Biochemist: What surface does this antibody Fv cover on its target, a YARHG domain-containing protein from Hyphomicrobiales?

The target: MADQPCDQLWQQRNSIFKAGGYCFRTPRAIAAFGNAGCKYDNILDVPLSARDRQVVNDIQRIERIKACPR

The starting design: VH: EVQLVESGGGVVQPGGSLRLSCAASGFDSDDYEDSWIRQAPGKGLEWVSGIFDKGGRTYYRDSVKGRFTISRDNSRKTLYLQMNSLRAEDTAVYYCARREYGEYSNRLKYYWGQGTTVTVSS VL: DIVMTQTPLSLPVTPGEPASISCRSNQDVLPSLSRNAIEWYLQKPGQSPRLLIYKASNRASGVPDRFSGSGAGTDFTLRISRVEAEDVGVYYCMQLGLDTLTFGQGTKVDIK

The predicted pose of the binder on its target:
């Protein structure tokens, strides 16, 4: 995970939110994942399992440590 | 102006409780990580607890798990530390600290409050 | 558990001379990112700590170029090329983990 490129980490993290039904707000995320059929406008409302929440948190922390582009 | 201001410190007996607050103001970014870090008299820095995202998953050093609870009220821009079952070894200055990842992810800003003192004594 | 060991713990210095502080981790918590996870802090007397070095070797904004960091894996060094009186204080290394932050014991730098 930590040795993955920044774009791959970004895609993995956001693919979890896509599967959870998040309505993306940034142009990059909309272009990559689309909003068709999305359910949640607030990222905090997206129903992630405890396991998926931990994966998202780990990836986000790795992105910060790597100084990945936002 | 960016500020972190701690409050809620005091003197308590062993087994007592305190709730620390940290008011944050002047921050523009929503990409940050918050921590409580303590320093016992004459000792070094010790990380205590953190919240590393808006969703609020909490992390603790082992010696405080089950006794301390970190929380954050995003609407009030306030970080809390509920400290229960306090012990003499919890005596320290408690700092709140924020790692802010601004518009450029390669520019780290790390802000510290001035600290609030907790004394646990018989 | 992660332990960061600093040597020396006390470092008396003469102004104008170099100083060097070693920091060793008992675990390489993020092996491909070992350098990214290392930071150095200075706590001057009566003040809150401030960031000096991040990613093992990058100076934070406003930090003089007499401060430099190096190292890899589990062994890291902070160097001050010529110590000034304003450099007095306690220096900490710190390692980022996924769910923790771990500080070294601190090195007190003081004028002889």
């Amino acid at each position: 995970m930590a040795d993955q490129p920044c774009d791959q980490l970004w895609q993995q993290r956001n693919s979890i939110f896509k599967a959870g039904g998040y309505c993306f707000r940034t142009p990059r995320a909309i272009a990559a994942f689309g909003n068709a059929g999305c359910k949640y406008d607030n990222i905090l409302d997206v129903p992630l399992s405890a396991r998926d929440r931990q994966v998202v948190n780990d990836i986000q922390r790795i992105e910060r440590i790597k100084a990945c582009p936002r | 102006e960016v500020q972190l201001v701690e409050s809620g410190g005091g003197v308590v007996q062993p087994g007592g409780s305190l709730r620390l607050s940290c008011a944050a103001s002047g921050f523009d970014s929503d990409d940050y990580e918050d921590s409580w870090i303590r320093q016992a008299p004459g000792k070094g820095l010790e990380w205590v607890s953190g919240i590393f995202d808006k969703g609020g998953r909490t992390y603790y050093r082992d010696s405080v798990k089950g006794r301390f609870t970190i929380s954050r009220d995003n609407s009030r821009k306030t970080l809390y530390l509920q400290m229960n079952s306090l012990r003499a070894e919890d005596t320290a200055v408690y700092y709140c600290a924020r790692r802010e990842y601004g518009e450029y992810s390669n520019r780290l800003k790390y802000y510290w409050g001035q600290g609030t003192t907790v004394t646990v004594s018989s | 558990d992660i332990v960061m060991t600093q040597t020396p713990l006390s470092l008396p210095v003469t102004p104008g001379e170099p100083a060097s502080i070693s920091c060793r981790s008992n675990q390489d918590v993020l092996p491909s990112l070992s350098r990214n996870a290392i930071e150095w802090y200075l706590q001057k007397p009566g003040q809150s700590p401030r960031l000096l070095i991040y990613k093992a070797s990058n100076r934070a904004s406003g930090v003089p170029d007499r401060f430099s960091g190096s190292g890899a894996g589990t062994d890291f060094t902070l160097r001050i090329s010529r110590v000034e009186a304003e450099d007095v204080g306690v220096y900490y290394c710190m390692q980022l983990g996924l769910d923790t932050l771990t500080f070294g014991q601190g090195t007190k730098v003081d004028i002889k």

Structural biologist: An arginine-rich helical face and the tail beyond it. The heavy chain meets target Arg61, Arg64 and Arg70 with acidic side chains, while the light chain gathers around Ile65. Numbering runs sequentially along each chain. All structures here are models, and the effects on binding are computed from them rather than measured.

Biochemist: How does heavy D31M/R57N with light R35K/N36Y fare?

Structural biologist: It ranks higher than the start and becomes the working design. Heavy Met31 gives up salt bridges to target Arg64 and Arg70 but still lies against Arg70. Heavy Asn57 hydrogen-bonds to target Asn57 instead of Gln54. Light Tyr36 trades a backbone hydrogen bond with target Ile65 for packing against Ile65 and Lys66, while light 35 stays out of steady contact. The pose also shifts, so no single edit earns the credit.

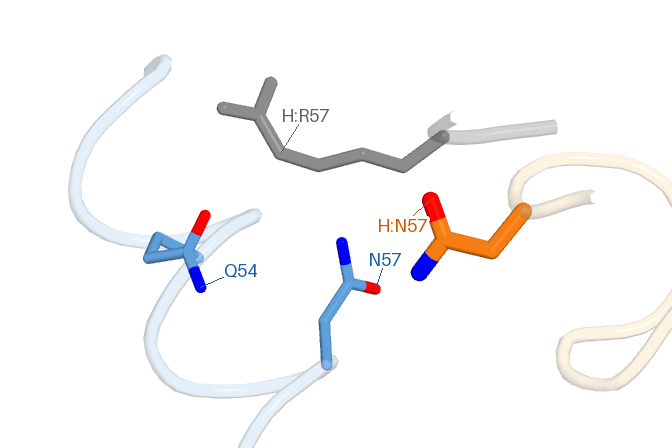
Heavy R57N near target Gln54 and Asn57, with the old side chain gray, the new one orange and target residues blue. In every panel, a dashed line is a polar contact in that particular model; only those that persist from model to model count as bonds in the text.

Biochemist: What about heavy G55L, in CDR-H2?

Structural biologist: Predicted affinity rises, and the edit stays. Glycine had no steady contact, whereas leucine reaches target Phe17, Ile43 and Val56. Burying that hydrophobic patch probably explains the gain.

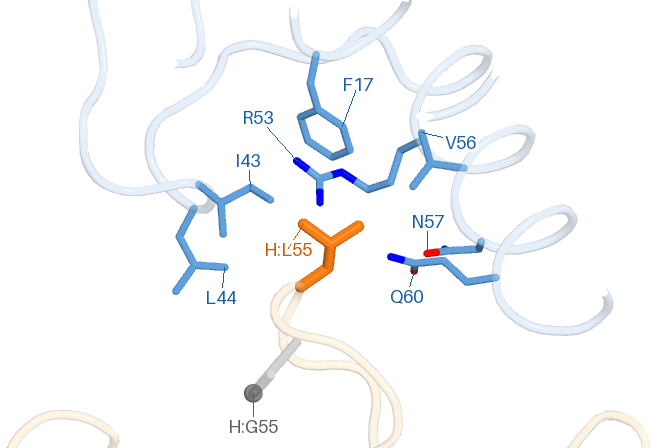
Heavy G55L near target Phe17, Ile43 and Val56, with the old binder laid onto the new pose.

Biochemist: And heavy D53N/N57S/Y59W/S105G?

Structural biologist: That mutant is strongly disfavored by the calculation. In the working design, heavy Asp53 rests against target Gln60 and heavy Asn57 bonds to target Asn57, while heavy Tyr59 and Ser105 only graze Arg61 and Pro69. The mutant cannot be placed reliably, so its contacts cannot identify a culprit.

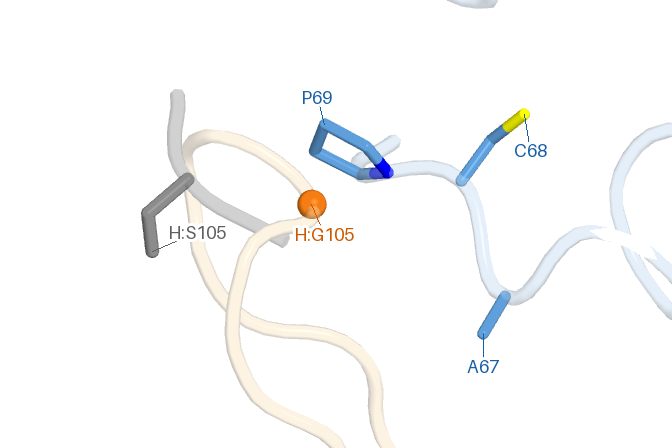
Heavy S105G near target Ala67, Cys68 and Pro69, with the mutant laid onto the earlier design's pose.

Biochemist: What happens with heavy S105M and light L98Y?

Structural biologist: The pair ranks far lower and is dropped. Heavy Met105 makes fuller contact with target Pro69, but light Tyr98 loses leucine's packing against Arg61, keeping just the backbone hydrogen bond to Arg64. Hydrogen bonds from heavy Glu103 and light Gly97 also disappear. Either edit could be responsible.

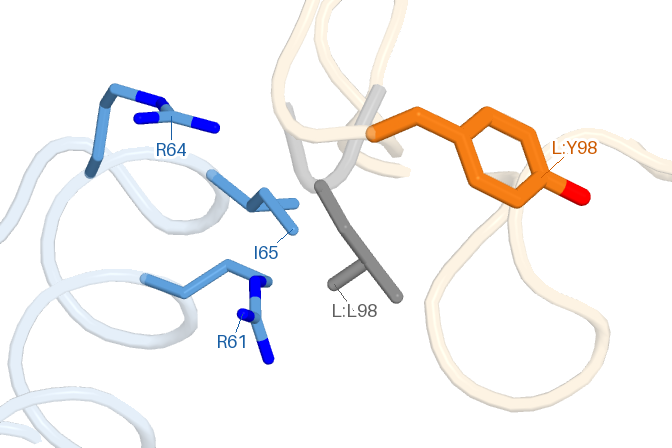
Light L98Y beside target Arg61, Arg64 and Ile65.

Biochemist: How about heavy E33D with light L96I?

Structural biologist: Together they are predicted to boost binding, and both are kept. The shorter acid at heavy 33, in CDR-H1, switches its salt bridge from target Arg70 to Arg64, which heavy Asp53 now bridges too. Light Ile96 adds Arg64 to its contact with Ile65. Better charge pairing may outweigh the backbone hydrogen bonds lost in CDR-L3, though the edits are not separated.

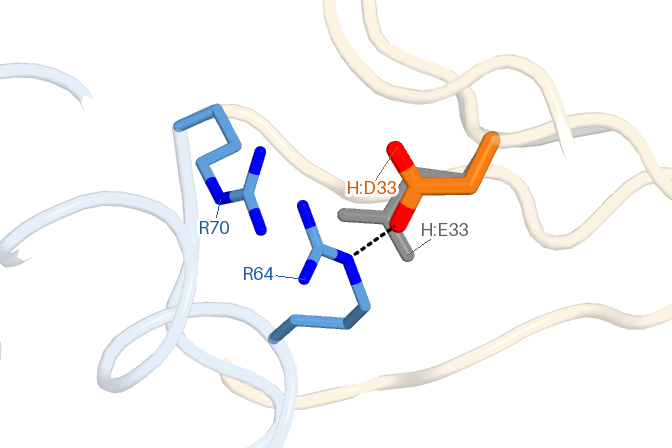
Heavy E33D with target Arg64 and Arg70.

Biochemist: What does heavy D53N do alone?

Structural biologist: Predicted affinity falls sharply, so aspartate stays. Asparagine keeps the contact with target Gln60 and adds a hydrogen bond there, but being neutral it cannot form the salt bridge to Arg64. Heavy Asp33 loses its bridge as well. I infer that negative charge matters near this arginine, which may also bear on the earlier mutant containing D53N.

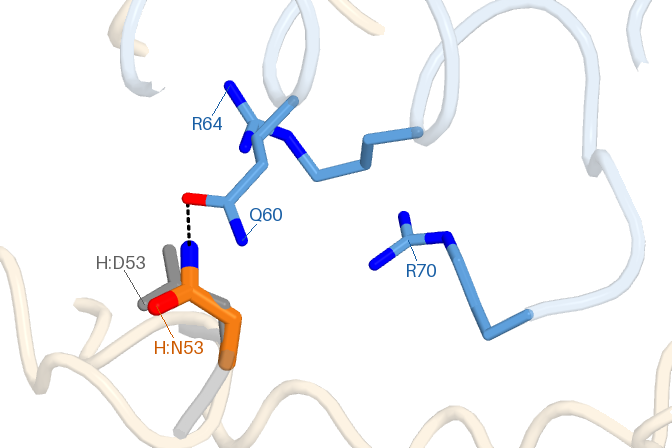
Heavy D53N near target Gln60, Arg64 and Arg70.

Biochemist: And its neighbor, heavy K54P?

Structural biologist: The calculation favors it, making this the working design. Lysine hydrogen-bonded to target Tyr22 and touched Ile43; proline nestles against Phe17, Ile43 and Gln60. It may suit the hydrophobic patch and stiffen the loop, while removing a positive charge near a basic surface. Heavy Asp53 loses its bridge to Arg64 here, so that particular bond is not indispensable.

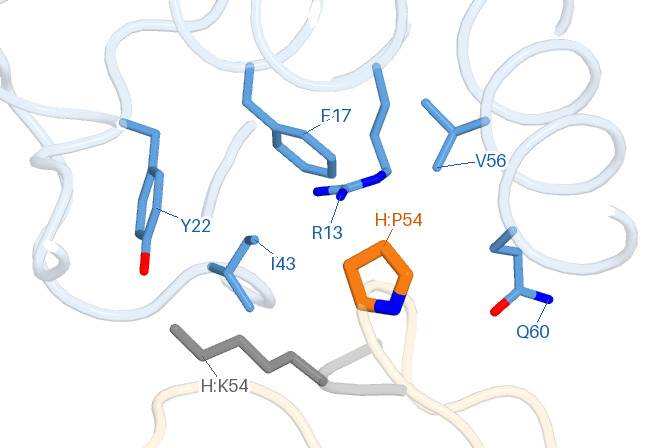
Heavy K54P among target Phe17, Tyr22, Ile43 and Gln60.

Biochemist: What about light V29P, in CDR-L1?

Structural biologist: The ranking is essentially unchanged, and valine stays. Neither residue has a lasting contact with the target. Light Leu98 regains its backbone hydrogen bond to Arg64, without evident benefit.

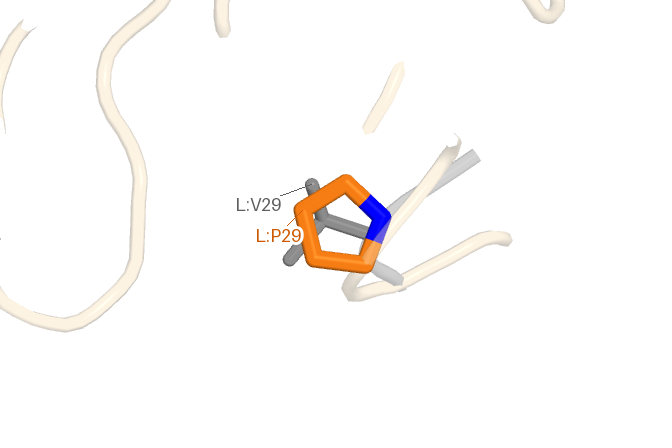
Light V29P, with no target residue close enough to be drawn.

Biochemist: How does heavy G56A with light I96L do?

Structural biologist: This mutant is more likely to bind, by the model, and both edits carry forward. Heavy Ala56 settles against target Leu44, which glycine only brushed. Light 96 returns to leucine, keeping Ile65 but leaving Arg64, and heavy Asp33 loses its Arg64 bridge. The added methyl plausibly extends the hydrophobic contact, but its share cannot be isolated.

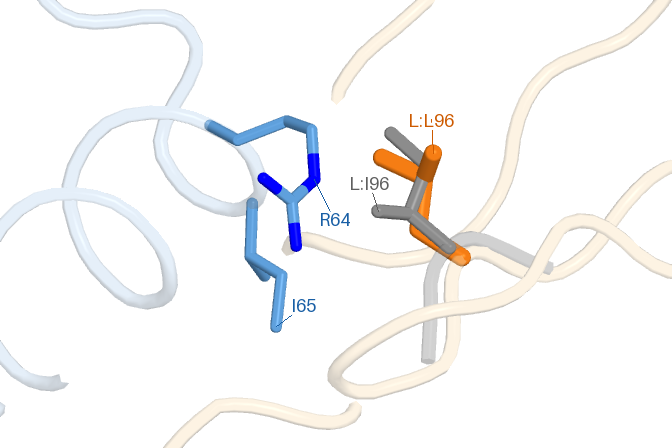
Light I96L beside target Arg64 and Ile65.

Biochemist: And heavy Y104M, in CDR-H3?

Structural biologist: It ranks about level with the working design and is not adopted. Methionine lies against target Arg28 just as tyrosine did, so the aromatic ring seems unnecessary.

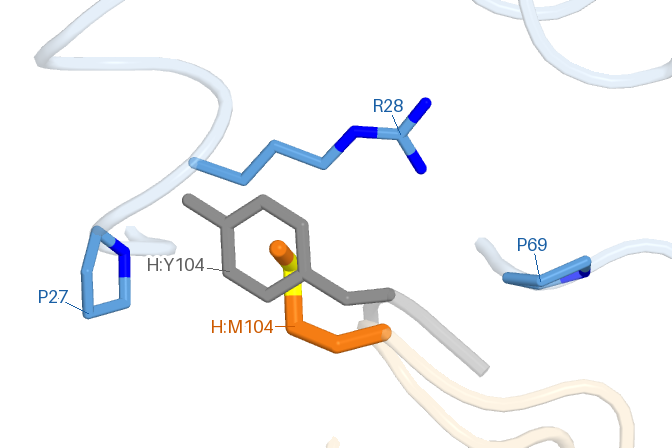
Heavy Y104M near target Pro27, Arg28 and Pro69.

Biochemist: What comes of light L96R?

Structural biologist: It is predicted to diminish binding greatly, so leucine remains. Arginine hydrogen-bonds to the backbone of target Arg64 and Ile65 and leans on Arg64, but loses the packing against Ile65. Those bonds probably cannot pay for replacing a hydrophobic contact with positive charge on an already basic helix.

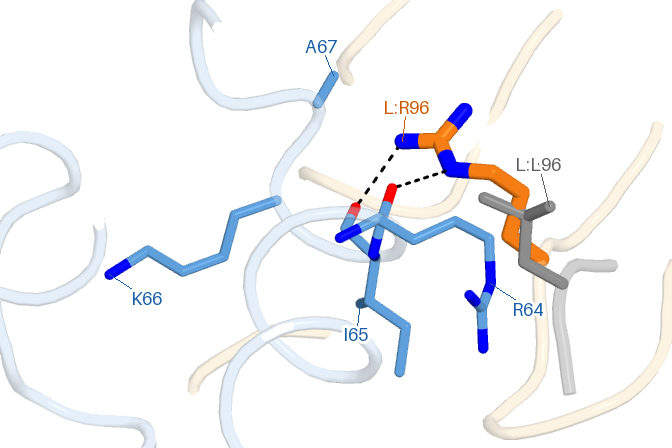
Light L96R with target Arg64, Ile65, Lys66 and Ala67.

Biochemist: What about heavy Y104G?

Structural biologist: Predicted affinity hardly moves, and tyrosine is retained. Glycine loses the contact with target Arg28 and merely skims Pro69. Neighboring backbone hydrogen bonds to Arg28 and Arg70 go, while heavy Asp33 regains its Arg64 bridge. Either these changes offset each other or this side chain contributes little.

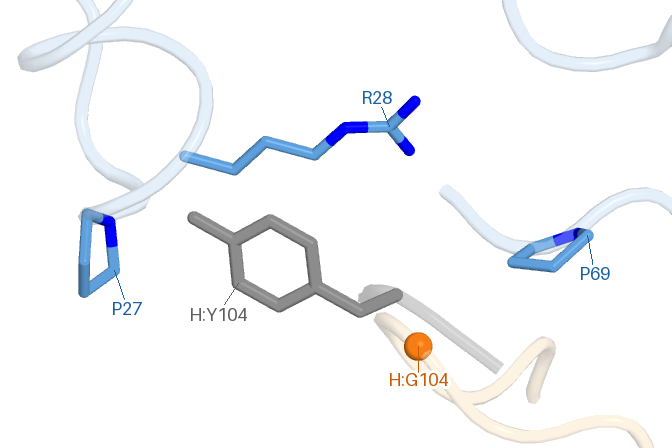
Heavy Y104G near target Pro27, Arg28 and Pro69.

Biochemist: And heavy F52A?

Structural biologist: That ranks lower and is set aside. The phenylalanine ring lay against target Arg64, whereas alanine only just reaches Gln60. Aromatic rings make good partners for arginine, and losing that pairing is the likely cost.

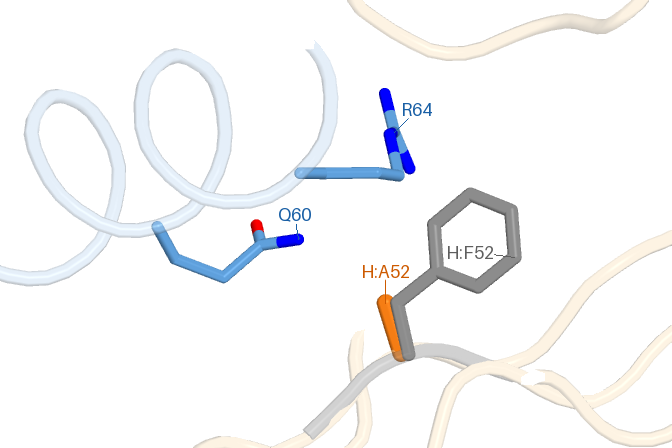
Heavy F52A with target Gln60 and Arg64.

Biochemist: How does heavy P54I with light S32D fare?

Structural biologist: The calculation disfavors it, and neither edit is kept. Heavy Ile54 retains target Phe17 and Gln60, adding Arg13, Ile43 and a backbone hydrogen bond to Gln60. Light 32 scarcely reaches target Ala2 either way. Heavy Asp53 regains its salt bridge, but heavy Met31, Asp33 and Ala56 lose packing. Proline may shape the loop better, though the contacts do not settle which edit costs.

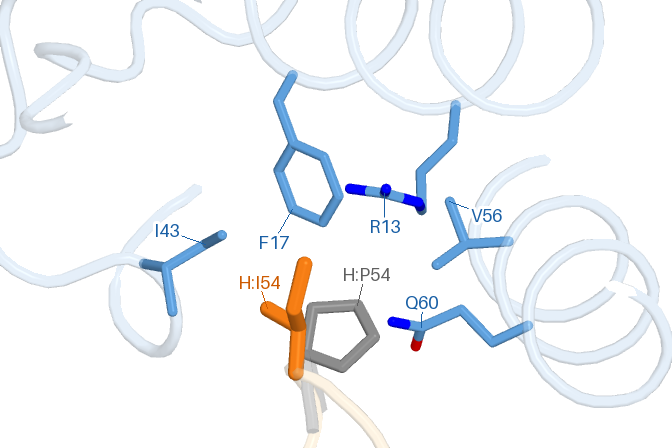
Heavy P54I among target Arg13, Phe17, Ile43 and Gln60.

Biochemist: What about heavy Y101T?

Structural biologist: The calculation shows no real preference, so the working design stands. Tyrosine rests on target Ala67 and Arg70. Threonine keeps Ala67 and exchanges Arg70 for Cys68, hydrogen-bonding to its backbone, apparently an even trade.

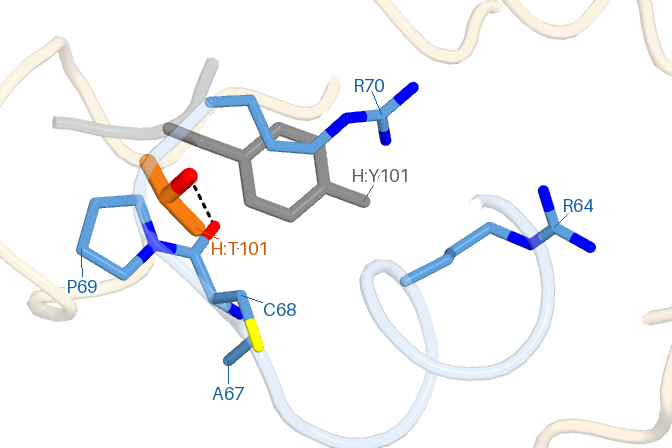
Heavy Y101T beside target Ala67, Cys68 and Arg70.

Biochemist: And heavy L55D?

Structural biologist: The mutant is far less likely to bind, by the model, and leucine stays. Aspartate forms a salt bridge with target Arg53 but abandons Phe17 and Val56. Since leucine also outranked glycine, this site appears to reward hydrophobic burial more than charge pairing.

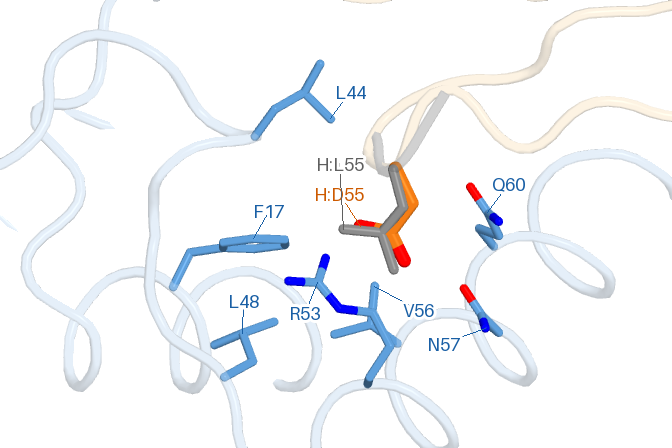
Heavy L55D near target Phe17, Arg53 and Val56.

Biochemist: Which design is best overall?

Structural biologist: The one carrying heavy D31M/E33D/K54P/G55L/G56A/R57N and light R35K/N36Y. It ranks far higher than the start, and its interface is predicted with confidence.

Its sequence: VH: EVQLVESGGGVVQPGGSLRLSCAASGFDSDMYDDSWIRQAPGKGLEWVSGIFDPLANTYYRDSVKGRFTISRDNSRKTLYLQMNSLRAEDTAVYYCARREYGEYSNRLKYYWGQGTTVTVSS VL: DIVMTQTPLSLPVTPGEPASISCRSNQDVLPSLSKYAIEWYLQKPGQSPRLLIYKASNRASGVPDRFSGSGAGTDFTLRISRVEAEDVGVYYCMQLGLDTLTFGQGTKVDIK

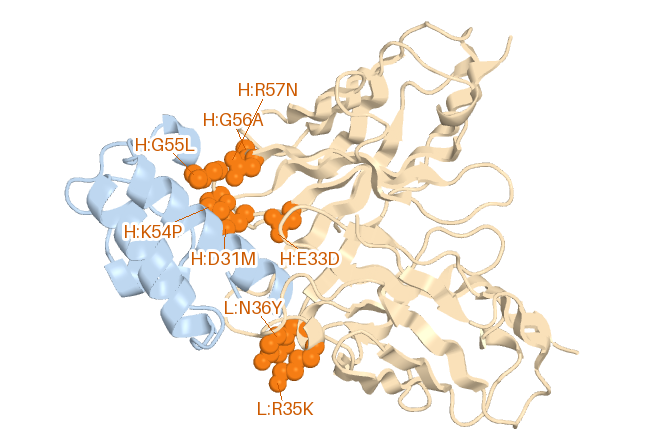
The final complex, with the target pale blue, the binder pale orange and side chains that differ from the start as orange spheres.

Biochemist: So what does this target want from a binder?

Structural biologist: The predictions favor hydrophobic contact alongside well-placed acids. In CDR-H2, they favor proline at heavy 54 and leucine at 55 over target Phe17 and Val56, with Ala56 against Leu44 less firmly established. Near target Arg64, they favor an aromatic ring at heavy 52 and an acid at 53. Heavy Asp33 and light Asp99 supply salt bridges to Arg70 and Arg61 in the final model.

On the light chain, Leu33, Tyr36 and Leu96 surround target Ile65, and Leu98 rests against Arg61. Position 96 appears to need an aliphatic side chain. Light 29 and heavy 101 and 104 tolerate the substitutions tried.

The predictions argue against neutralizing heavy Asp53, trimming heavy Phe52, or putting aspartate at heavy 55 or arginine at light 96. On this target, a new salt bridge or hydrogen bond is not expected to repay the loss of a good hydrophobic contact.